Student: I want to learn what makes a minibinder better against a DoxX family protein from Pseudomonadota, and these are the two chains we begin with.
Target, which may be one domain of the full protein: MSSDRMARYAPLLLRVLLGSLFLAHLYWKFAMLPGGLPRWWAGFATNGYPAFVPWYVFSAELAGALLLIPGIGTRWVSLYALPMMLGATQFWAVRKGFYFTGAGAELPLVWSCLLVLQAMLGDGPYRLRGGNGA
Starting binder, 92 residues: KIRIIIEIIREIREAKEKLEEIKEKIKELKEMVEEAETIKEYIEIADMASELAEEAEEIARRVANNKELREEALREAFKAYLLLDTVQRMII

Folding the sequences together gives this model.
Amino acid sequence: MSSDRMARYAPLLLRVLLGSLFLAHLYWKFAMLPGGLPRWWAGFATNGYPAFVPWYVFSAELAGALLLIPGIGTRWVSLYALPMMLGATQFWAVRKGFYFTGAGAELPLVWSCLLVLQAMLGDGPYRLRGGNGA
Amino acid sequence: KIRIIIEIIREIREAKEKLEEIKEKIKELKEMVEEAETIKEYIEIADMASELAEEAEEIARRVANNKELREEALREAFKAYLLLDTVQRMII
């Protein structure tokens, strides 16, 4: 099948896309958010979240930023980050509905779907390390 | 003919005035994002950003034939959508 070559590279493209997006969001917390990471982290306590929440969110973004592009444990990183994006999806869907232009959950939902897809596809070619057990 | 030209000039002037108001409100909203701490504040900013983006898009549609003003209005809509995205991510 002449399309098999293109299908082989789809997991690579998705992995690089998601890894780059996580990197961009992590960069925002360090470099662009006024007050930086300390402000972001402290905000969870101010809003009544348990201490593990900012730890989880930060570690998921860091894992995505560092591990997805090289192809290290792509399936498990995607599954680890998925609850974060599902939580964001639920938060905004209940409050603002679906459409992005109305502050809805459109983007976090798309992110959630992409993470599920990445978990289904695995590392793809050009990985640095086979992190999957099966 | 002359009536059409007069109306075009009025539309352009009105669009410029509204766009300057939108620019000022976006500047104020950026300052609010910098100082926001609570979930309630983030939700308010998201609502304001969504409204400003819709207003800027409406201006872009009204002045579709004026490329410079249309691009300026779309640029402001994009800025508002970036603020919306920013506050949505603060919550997760």
How does this design sit on the target?

Tutor: Everything here, structures and outcomes alike, is computed; nothing has been measured. In the model, three binder helices lean on a target surface rich in aromatic residues, with a few basic ones among them. Where binder helix 1 ends and the loop to helix 2 begins, the backbone of V33, E34 and A36 hydrogen-bonds to target R39, and the backbone of E37 and I39 to target N47. On helix 2, D47 forms a salt bridge with target K96, and the S50 side chain hydrogen-bonds to the backbone of target T101. Helix 3 brings Y81 to target T101, L84 to target F100 and A103, Q88 to target W92, A103 and G104, and M90 to target L33. Just after that helix, I92 rests against target M85 and A88.

Student: Let's start near the end of helix 3. M90Q swaps a greasy side chain for a polar one of similar length. What happens?

Tutor: Predicted binding is weaker, so the starting design remains the parent sequence. M90 touches target L33, whereas the model can't place the Q90 side chain with any confidence. A likely reason is that a polar amide suits a greasy neighbor like L33 less well than methionine does.

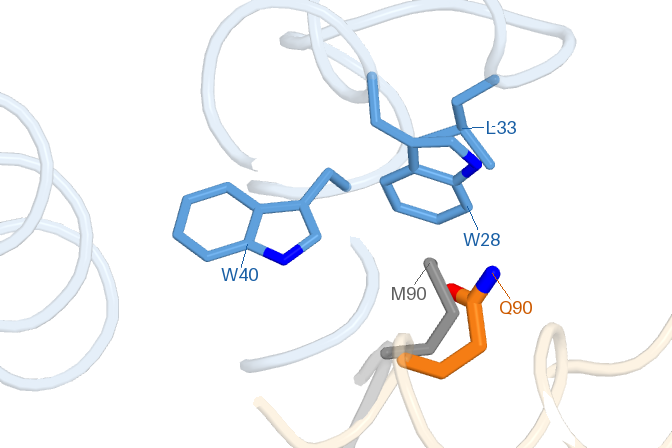
M90Q in close-up, with the old side chain in gray, the new one in orange and target residues W28, L33 and W40 in blue. Each close-up shows one of several predicted models, with close polar atoms joined by dashes; the description keeps to bonds found in a majority of the models.

Student: Next is E37Y, in the loop between helices 1 and 2. The acid there becomes a large aromatic residue. Does that matter?

Tutor: Hardly at all: the design ranks about level with the parent sequence, which stays in place. The hydrogen bond from residue 37 to target N47 comes from the binder's backbone, and it survives the change. The new ring also reaches target R39, but that extra contact brings no clear predicted gain.

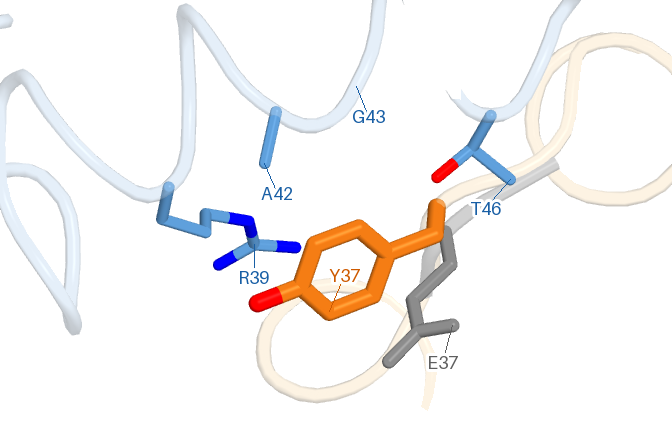
E37Y in close-up, shown with target residues R39, A42, G43 and T46.

Student: Back to position 90, this time with M90F. It stays greasy but becomes aromatic. How does it fare?

Tutor: It comes out far ahead in the prediction and becomes the new parent sequence. Where M90 touches only target L33, F90 meets target W28, L33 and R39, and its backbone hydrogen-bonds to target W40. Nearby, V87 gains contact with target W92 and the I92 backbone bonds to target K29, while A46 loses its contact with target W92. The inference is that a flat, greasy ring suits this partly aromatic patch better than methionine's flexible chain.

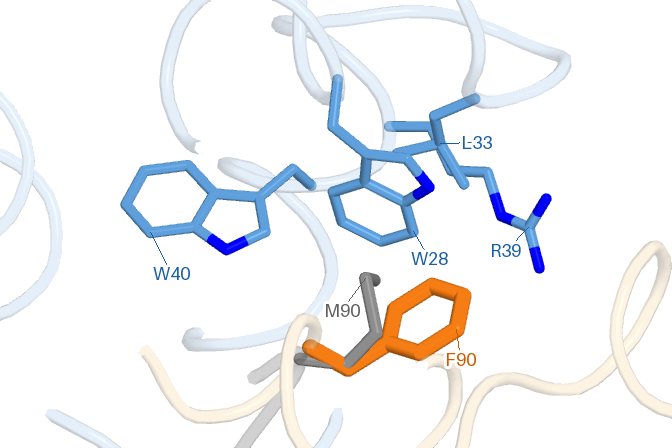
M90F in close-up, shown with target residues W28, L33, R39 and W40.

Student: With F90 in the parent sequence, the next design makes two changes, T38Q in the loop before helix 2 and I92H just past helix 3. What do they do together?

Tutor: Together they make predicted binding much weaker, and the parent sequence is unchanged. Residue 38 makes only slight contact with target T46 and N47, as threonine or as glutamine. At position 92, histidine keeps target H25 and gains target W111, but it loses target M85 and A88 along with the backbone hydrogen bond to target K29. Losing those greasy contacts could well hurt, though with two changes at once neither can be blamed for certain.

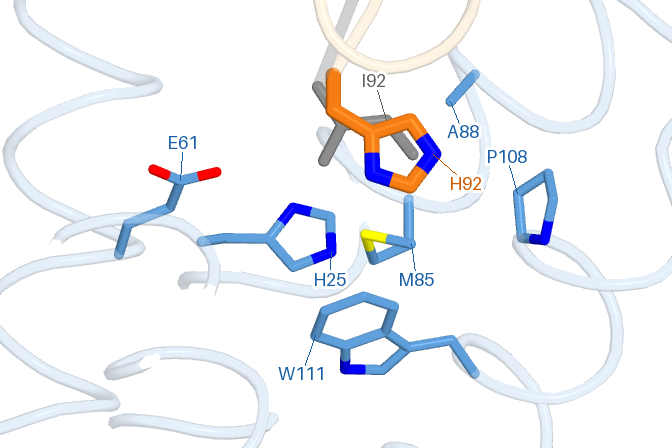
I92H in close-up, shown with target residues H25, E61, M85, A88, P108 and W111.

Student: R89K comes next, on helix 3. It trades one positively charged side chain for another. Is the difference noticeable?

Tutor: No, the two designs rank about the same, and R89 stays. Arginine touches target W28; lysine touches target W28 and H25, and its backbone hydrogen-bonds to target W40. Elsewhere, V87 loses its contact with target W92. Both side chains are long and positively charged, which probably explains why the swap is so mild.

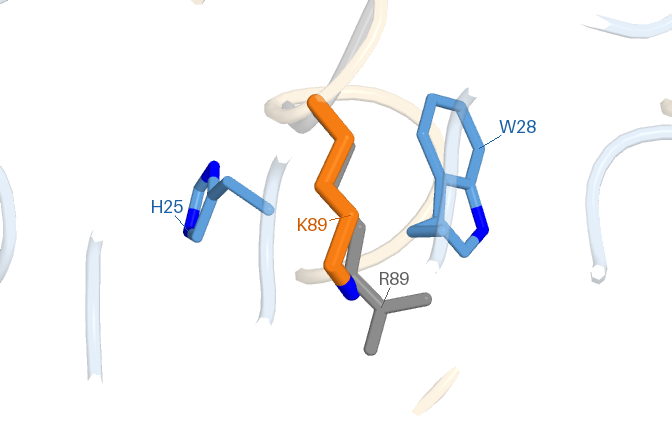
R89K in close-up, shown with target residues H25 and W28.

Student: Now S50W, on helix 2. One of the smallest side chains becomes the largest. What does the prediction say?

Tutor: Predicted binding is far weaker, so S50 is kept. The serine side chain hydrogen-bonds to the backbone of target T101. That bond is gone with tryptophan, whose side chain has no confident placement. Most likely the spot favors something small and polar over something so bulky.

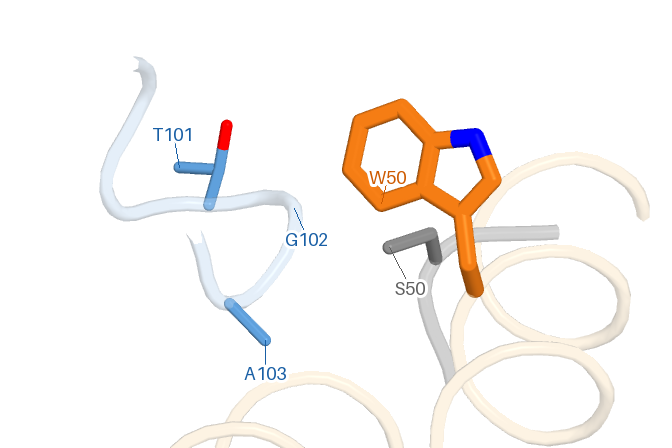
S50W in close-up, shown with target residues T101, G102 and A103.

Student: What about Y81H on helix 3? Both residues are aromatic, but histidine is smaller and more polar.

Tutor: This one ranks far lower, and the parent sequence keeps Y81. Tyrosine lies against target T101, while the model gives H81 no dependable position. The smaller, more polar ring seems a poor stand-in for tyrosine here.

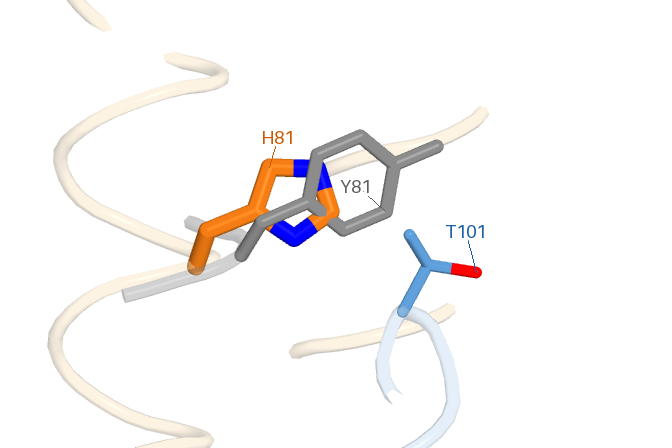
Y81H in close-up, shown with target residue T101.

Student: E34D, near the end of helix 1, keeps the negative charge and shortens the side chain. Does the length count?

Tutor: Apparently not: predicted binding is essentially unchanged, and E34 stays. Either residue touches target P34, and either one's backbone hydrogen-bonds to target R39. With the same charge and the same contacts, there is little to separate them.

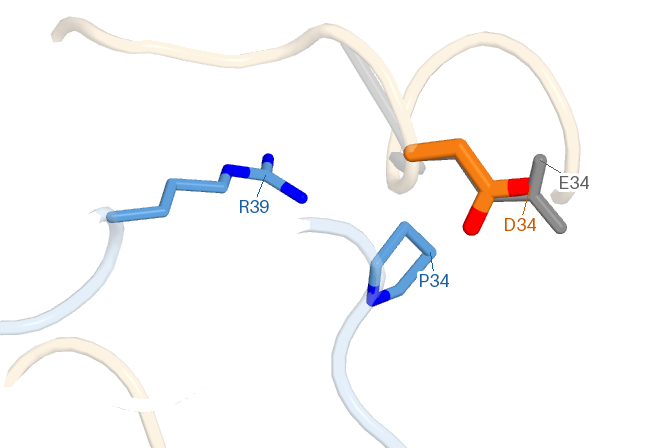
E34D in close-up, shown with target residues P34 and R39.

Student: Position 81 again, with Y81L. Leucine is greasy but has no ring. Is that enough?

Tutor: It isn't, according to the prediction, which puts this design behind the parent sequence. L81 still touches target T101. Around it, A46 gains target W92, S50 gains G102 and I92 gains P108, but I43 and V87 both lose target W92 and F90 loses its backbone hydrogen bond to target W40. Taken with Y81H, this suggests that the site wants tyrosine's large ring, not merely a greasy side chain or any aromatic one.

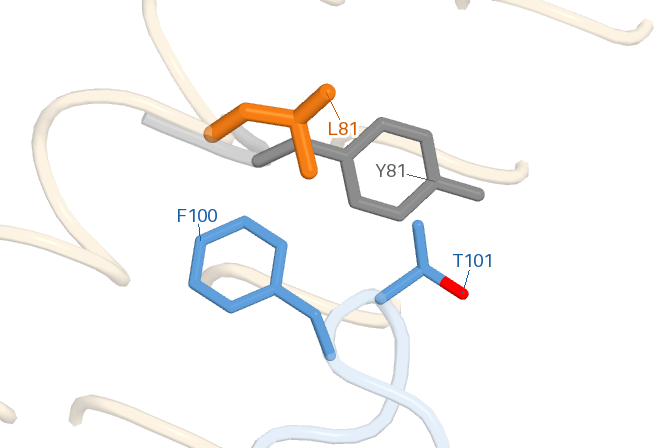
Y81L in close-up, shown with target residues F100 and T101.

Student: Then Q88K, also on helix 3. Glutamine is neutral and lysine carries a positive charge. How does that go?

Tutor: Predicted binding is weaker, and Q88 stays. Yet the local contacts don't show why: K88 still touches target W92, adds target A103, and keeps its side-chain hydrogen bonds to the backbone of target A103 and G104. Farther away, T86 gains target W28, while I43 loses R95, V87 loses W92 and F90 loses its backbone bond to W40. Whether those shifts account for the drop is unclear.

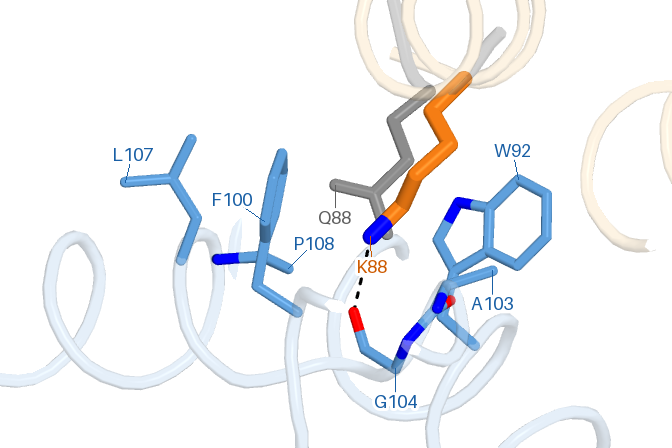
Q88K in close-up, shown with target residues W92, F100, A103, G104, L107 and P108.

Student: The next design pairs A36M, in the loop after helix 1, with A46T on helix 2. What does the pair do?

Tutor: The pair comes out ahead in the prediction, so both changes join the parent sequence. Residue 36 looks much the same before and after, its backbone hydrogen-bonding to target R39. A46 only grazes target A103, whereas T46 touches it properly and hydrogen-bonds to target K96. In addition, I91 gains target A88, while I43 and V87 lose target W92. The new polar bond may well help, but the two changes were never tested apart, so the credit is shared.

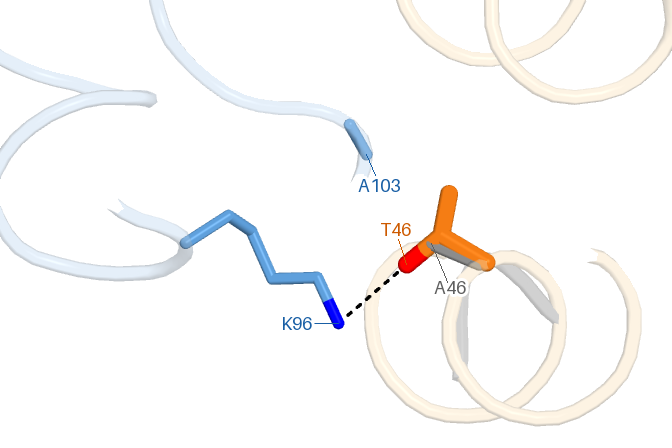
A46T in close-up, shown with target residues K96 and A103.

Student: In this new parent sequence, R89E reverses the charge on helix 3. Target K29 is close by, so could an acid work?

Tutor: Predicted binding is far weaker, and R89 is kept. The contacts alone would not lead you to expect it: E89 forms a salt bridge with target K29, hydrogen-bonds to target H25, still touches target W28 and keeps its backbone bond to target W40. Among the losses, D85 no longer touches target F100 and F90 no longer touches target W28. Lysine was tolerated here, so a positive charge seems to suit the position, but the model doesn't reveal why.

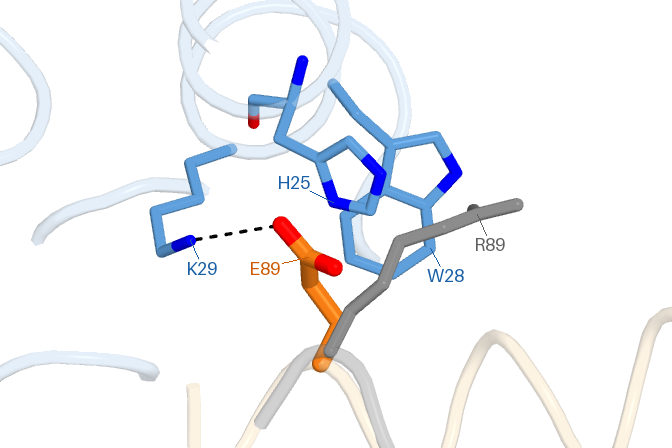
R89E in close-up, shown with target residues H25, W28 and K29.

Student: D47W, on helix 2, replaces an acid with a big aromatic residue. What becomes of its partner, target K96?

Tutor: The contact with K96 survives, but the design ranks lower and D47 stays. The salt bridge is replaced by plain contact between W47 and K96. I43, Q88 and I92 pick up target W92, A103 and P108 respectively, though I43 loses K96 and S50 loses its hydrogen bond to the backbone of target T101. Opposite a lysine, a negative charge is probably worth more than a large ring.

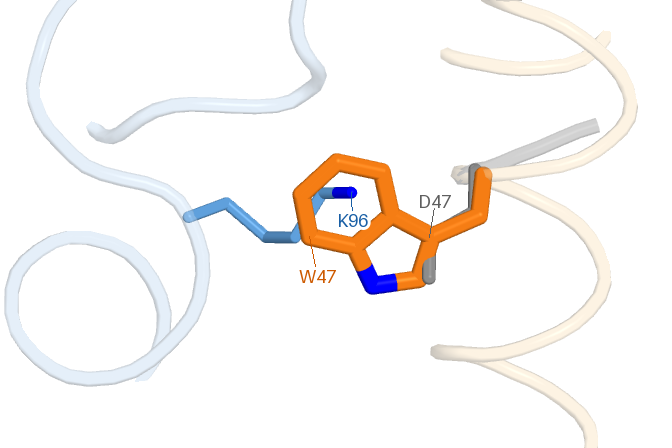
D47W in close-up, shown with target residue K96.

Student: Q88K is tried again, now alongside M36 and T46. Does the new background alter the result?

Tutor: It doesn't: predicted binding is again weaker, and Q88 stays. K88 keeps target W92, gains A103 and holds its side-chain hydrogen bond to the backbone of target G104, but not the one to A103. That lost bond can't be the whole story, since the earlier lysine design kept both and still fell behind.

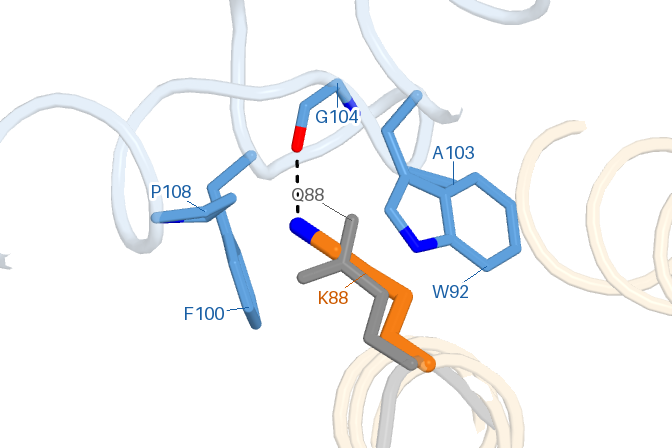
Q88K in close-up in the newer parent sequence, shown with target residues W92, F100, A103, G104 and P108.

Student: T86M puts a longer, greasier side chain on helix 3, near target W28. Is the added reach useful?

Tutor: Not by this prediction, which ranks the design below the parent sequence. T86 only skims target W28, and M86 does make fuller contact with it. T46, Q88 and F90 also gain target W92, A103 and W40. Against that, L84 loses target T101, I91 loses A88 and the I92 backbone loses its bond to K29. More contact at position 86 evidently doesn't make up for whatever is lost.

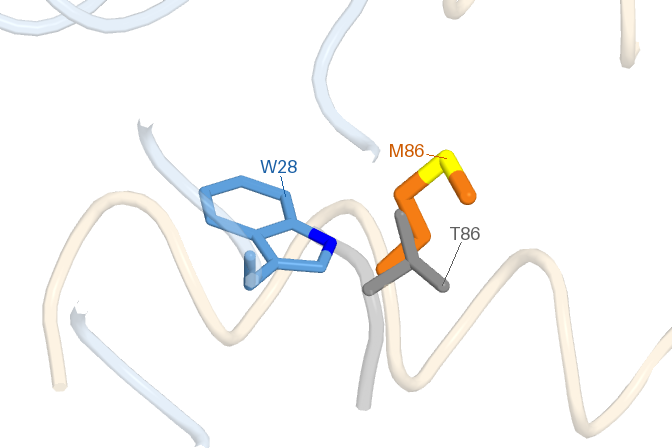
T86M in close-up, shown with target residue W28.

Student: Position 92 returns with I92W, a much larger and aromatic side chain just past helix 3. How does it do?

Tutor: Predicted binding is stronger, and W92 enters the parent sequence. The binder's W92 keeps everything I92 had, namely target H25, M85 and A88 and the backbone bond to K29. It adds target P108 and W111, plus a backbone hydrogen bond to H25. A broad, greasy ring system probably covers this mostly nonpolar area better than isoleucine can.

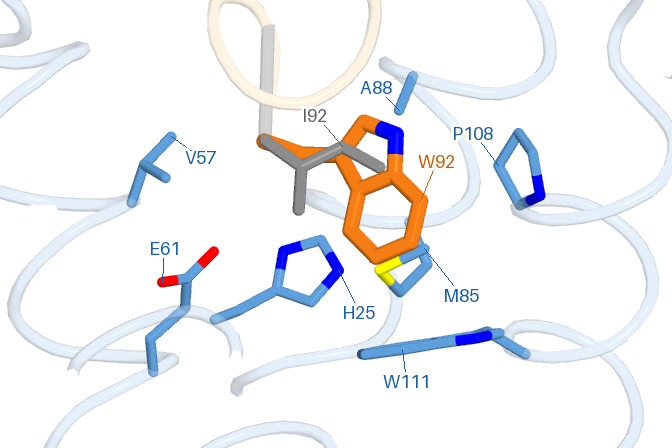
I92W in close-up, shown with target residues H25, V57, E61, M85, A88, P108 and W111.

Student: Now Y42D, on helix 2. A large ring gives way to a small, charged side chain. What follows?

Tutor: The design falls far behind the parent sequence, so Y42 stays. Tyrosine makes light contact with target N47 and W92, and aspartate keeps only a little of the latter. The E37 backbone also loses its bond to target N47, and I43 loses K96. A small acid is likely a poor replacement for a ring beside target W92, although such light contacts hardly explain so large a drop.

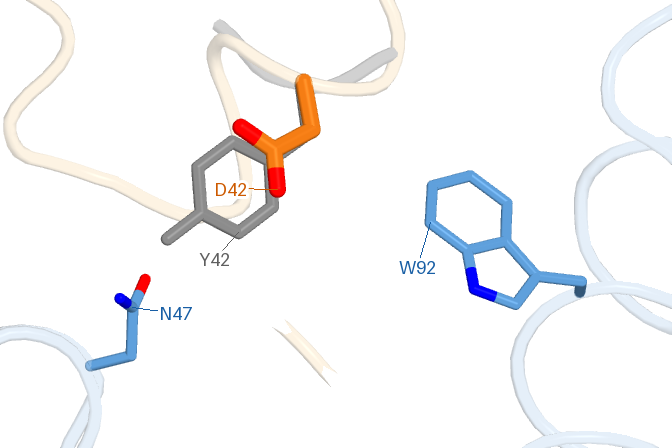
Y42D in close-up, shown with target residues N47 and W92.

Student: The next design makes two aromatic changes on helix 3, T86Y/Q88W. Do the extra rings help?

Tutor: Quite the opposite: predicted binding is far weaker, and neither change is kept. Y86 touches target W28 more fully. W88 spreads over target W92, F100, A103, L107 and P108 and still hydrogen-bonds to the backbone of G104, but the bond to A103 is lost. L84 also gives up target F100 and T101, and the E34 backbone its bond to R39. Perhaps so much added bulk disturbs its surroundings, but the two changes can't be separated.

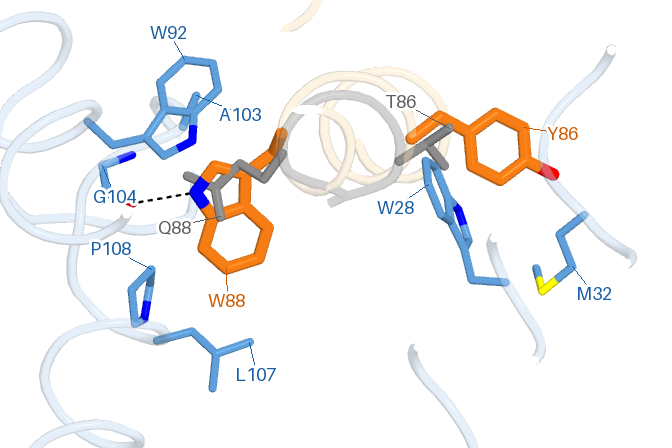
T86Y/Q88W in close-up, shown with target residues W28, M32, W92, A103, G104, L107 and P108.

Student: And E37A/L84I, one change in the first loop and one on helix 3?

Tutor: Predicted binding is about the same, so the parent sequence stands. A37 keeps the backbone bond to target N47. I84 keeps target F100 and A103 but loses T101, and F90 loses its backbone bond to W40. Both changes look mild, which fits the similar size and greasiness of leucine and isoleucine, though two small effects could also be canceling out.

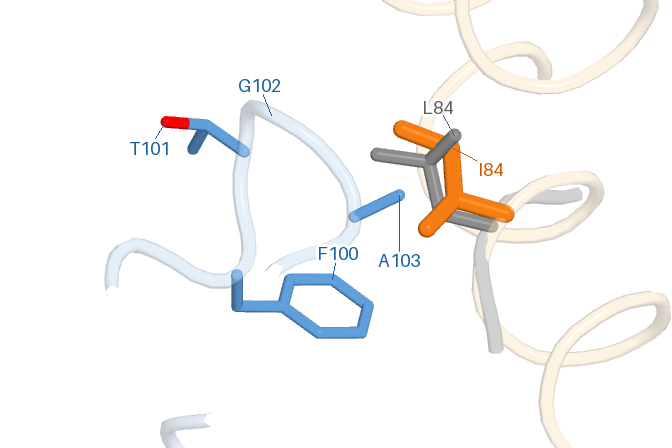
L84I in close-up, shown with target residues F100, T101, G102 and A103.

Student: So which sequence is the overall best?

Tutor: It is the parent sequence that took in I92W. It carries A36M, A46T, M90F and I92W, and its predicted binding is far stronger than the starting design's.
Best binder: KIRIIIEIIREIREAKEKLEEIKEKIKELKEMVEEMETIKEYIEITDMASELAEEAEEIARRVANNKELREEALREAFKAYLLLDTVQRFIW

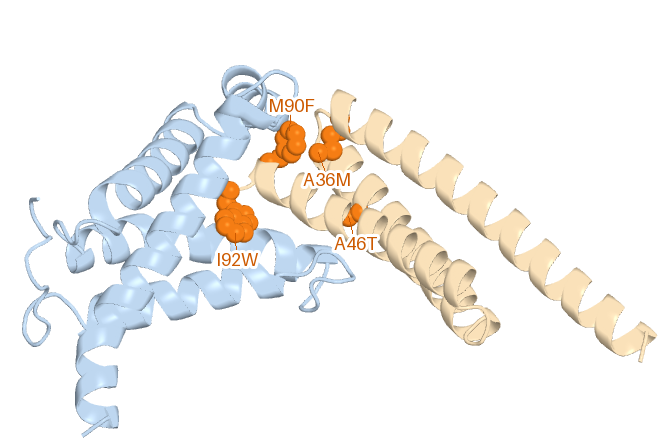
The whole final complex, with the target in pale blue, the binder in pale orange and the side chains that differ from the start as orange spheres.

Student: What does this target want from a binder, then?

Tutor: The predictions favor large, greasy aromatic side chains at the end of helix 3: F90 against target W28 and L33, and W92 against target M85, A88, P108 and W111. Avoid a polar glutamine at 90; histidine at 92 also looks risky, though it was only tried together with T38Q.

Elsewhere, size alone isn't rewarded. Keep tyrosine at 81 and 42, small, polar serine at 50, and glutamine at 88, where lysine falls behind twice. Methionine at 86 also ranks lower, and the T86Y/Q88W pair does much worse. Charge matters too: aspartate at 47 suits target K96, and 89 accepts arginine or lysine but not glutamate. M36 and T46 are favored as a pair, with their separate shares unknown.

The first loop is more forgiving. Aspartate at 34 and tyrosine at 37 change little, probably because the backbone supplies the key bonds to target R39 and N47. And a longer list of contacts is no guarantee: several designs gain them and still rank lower.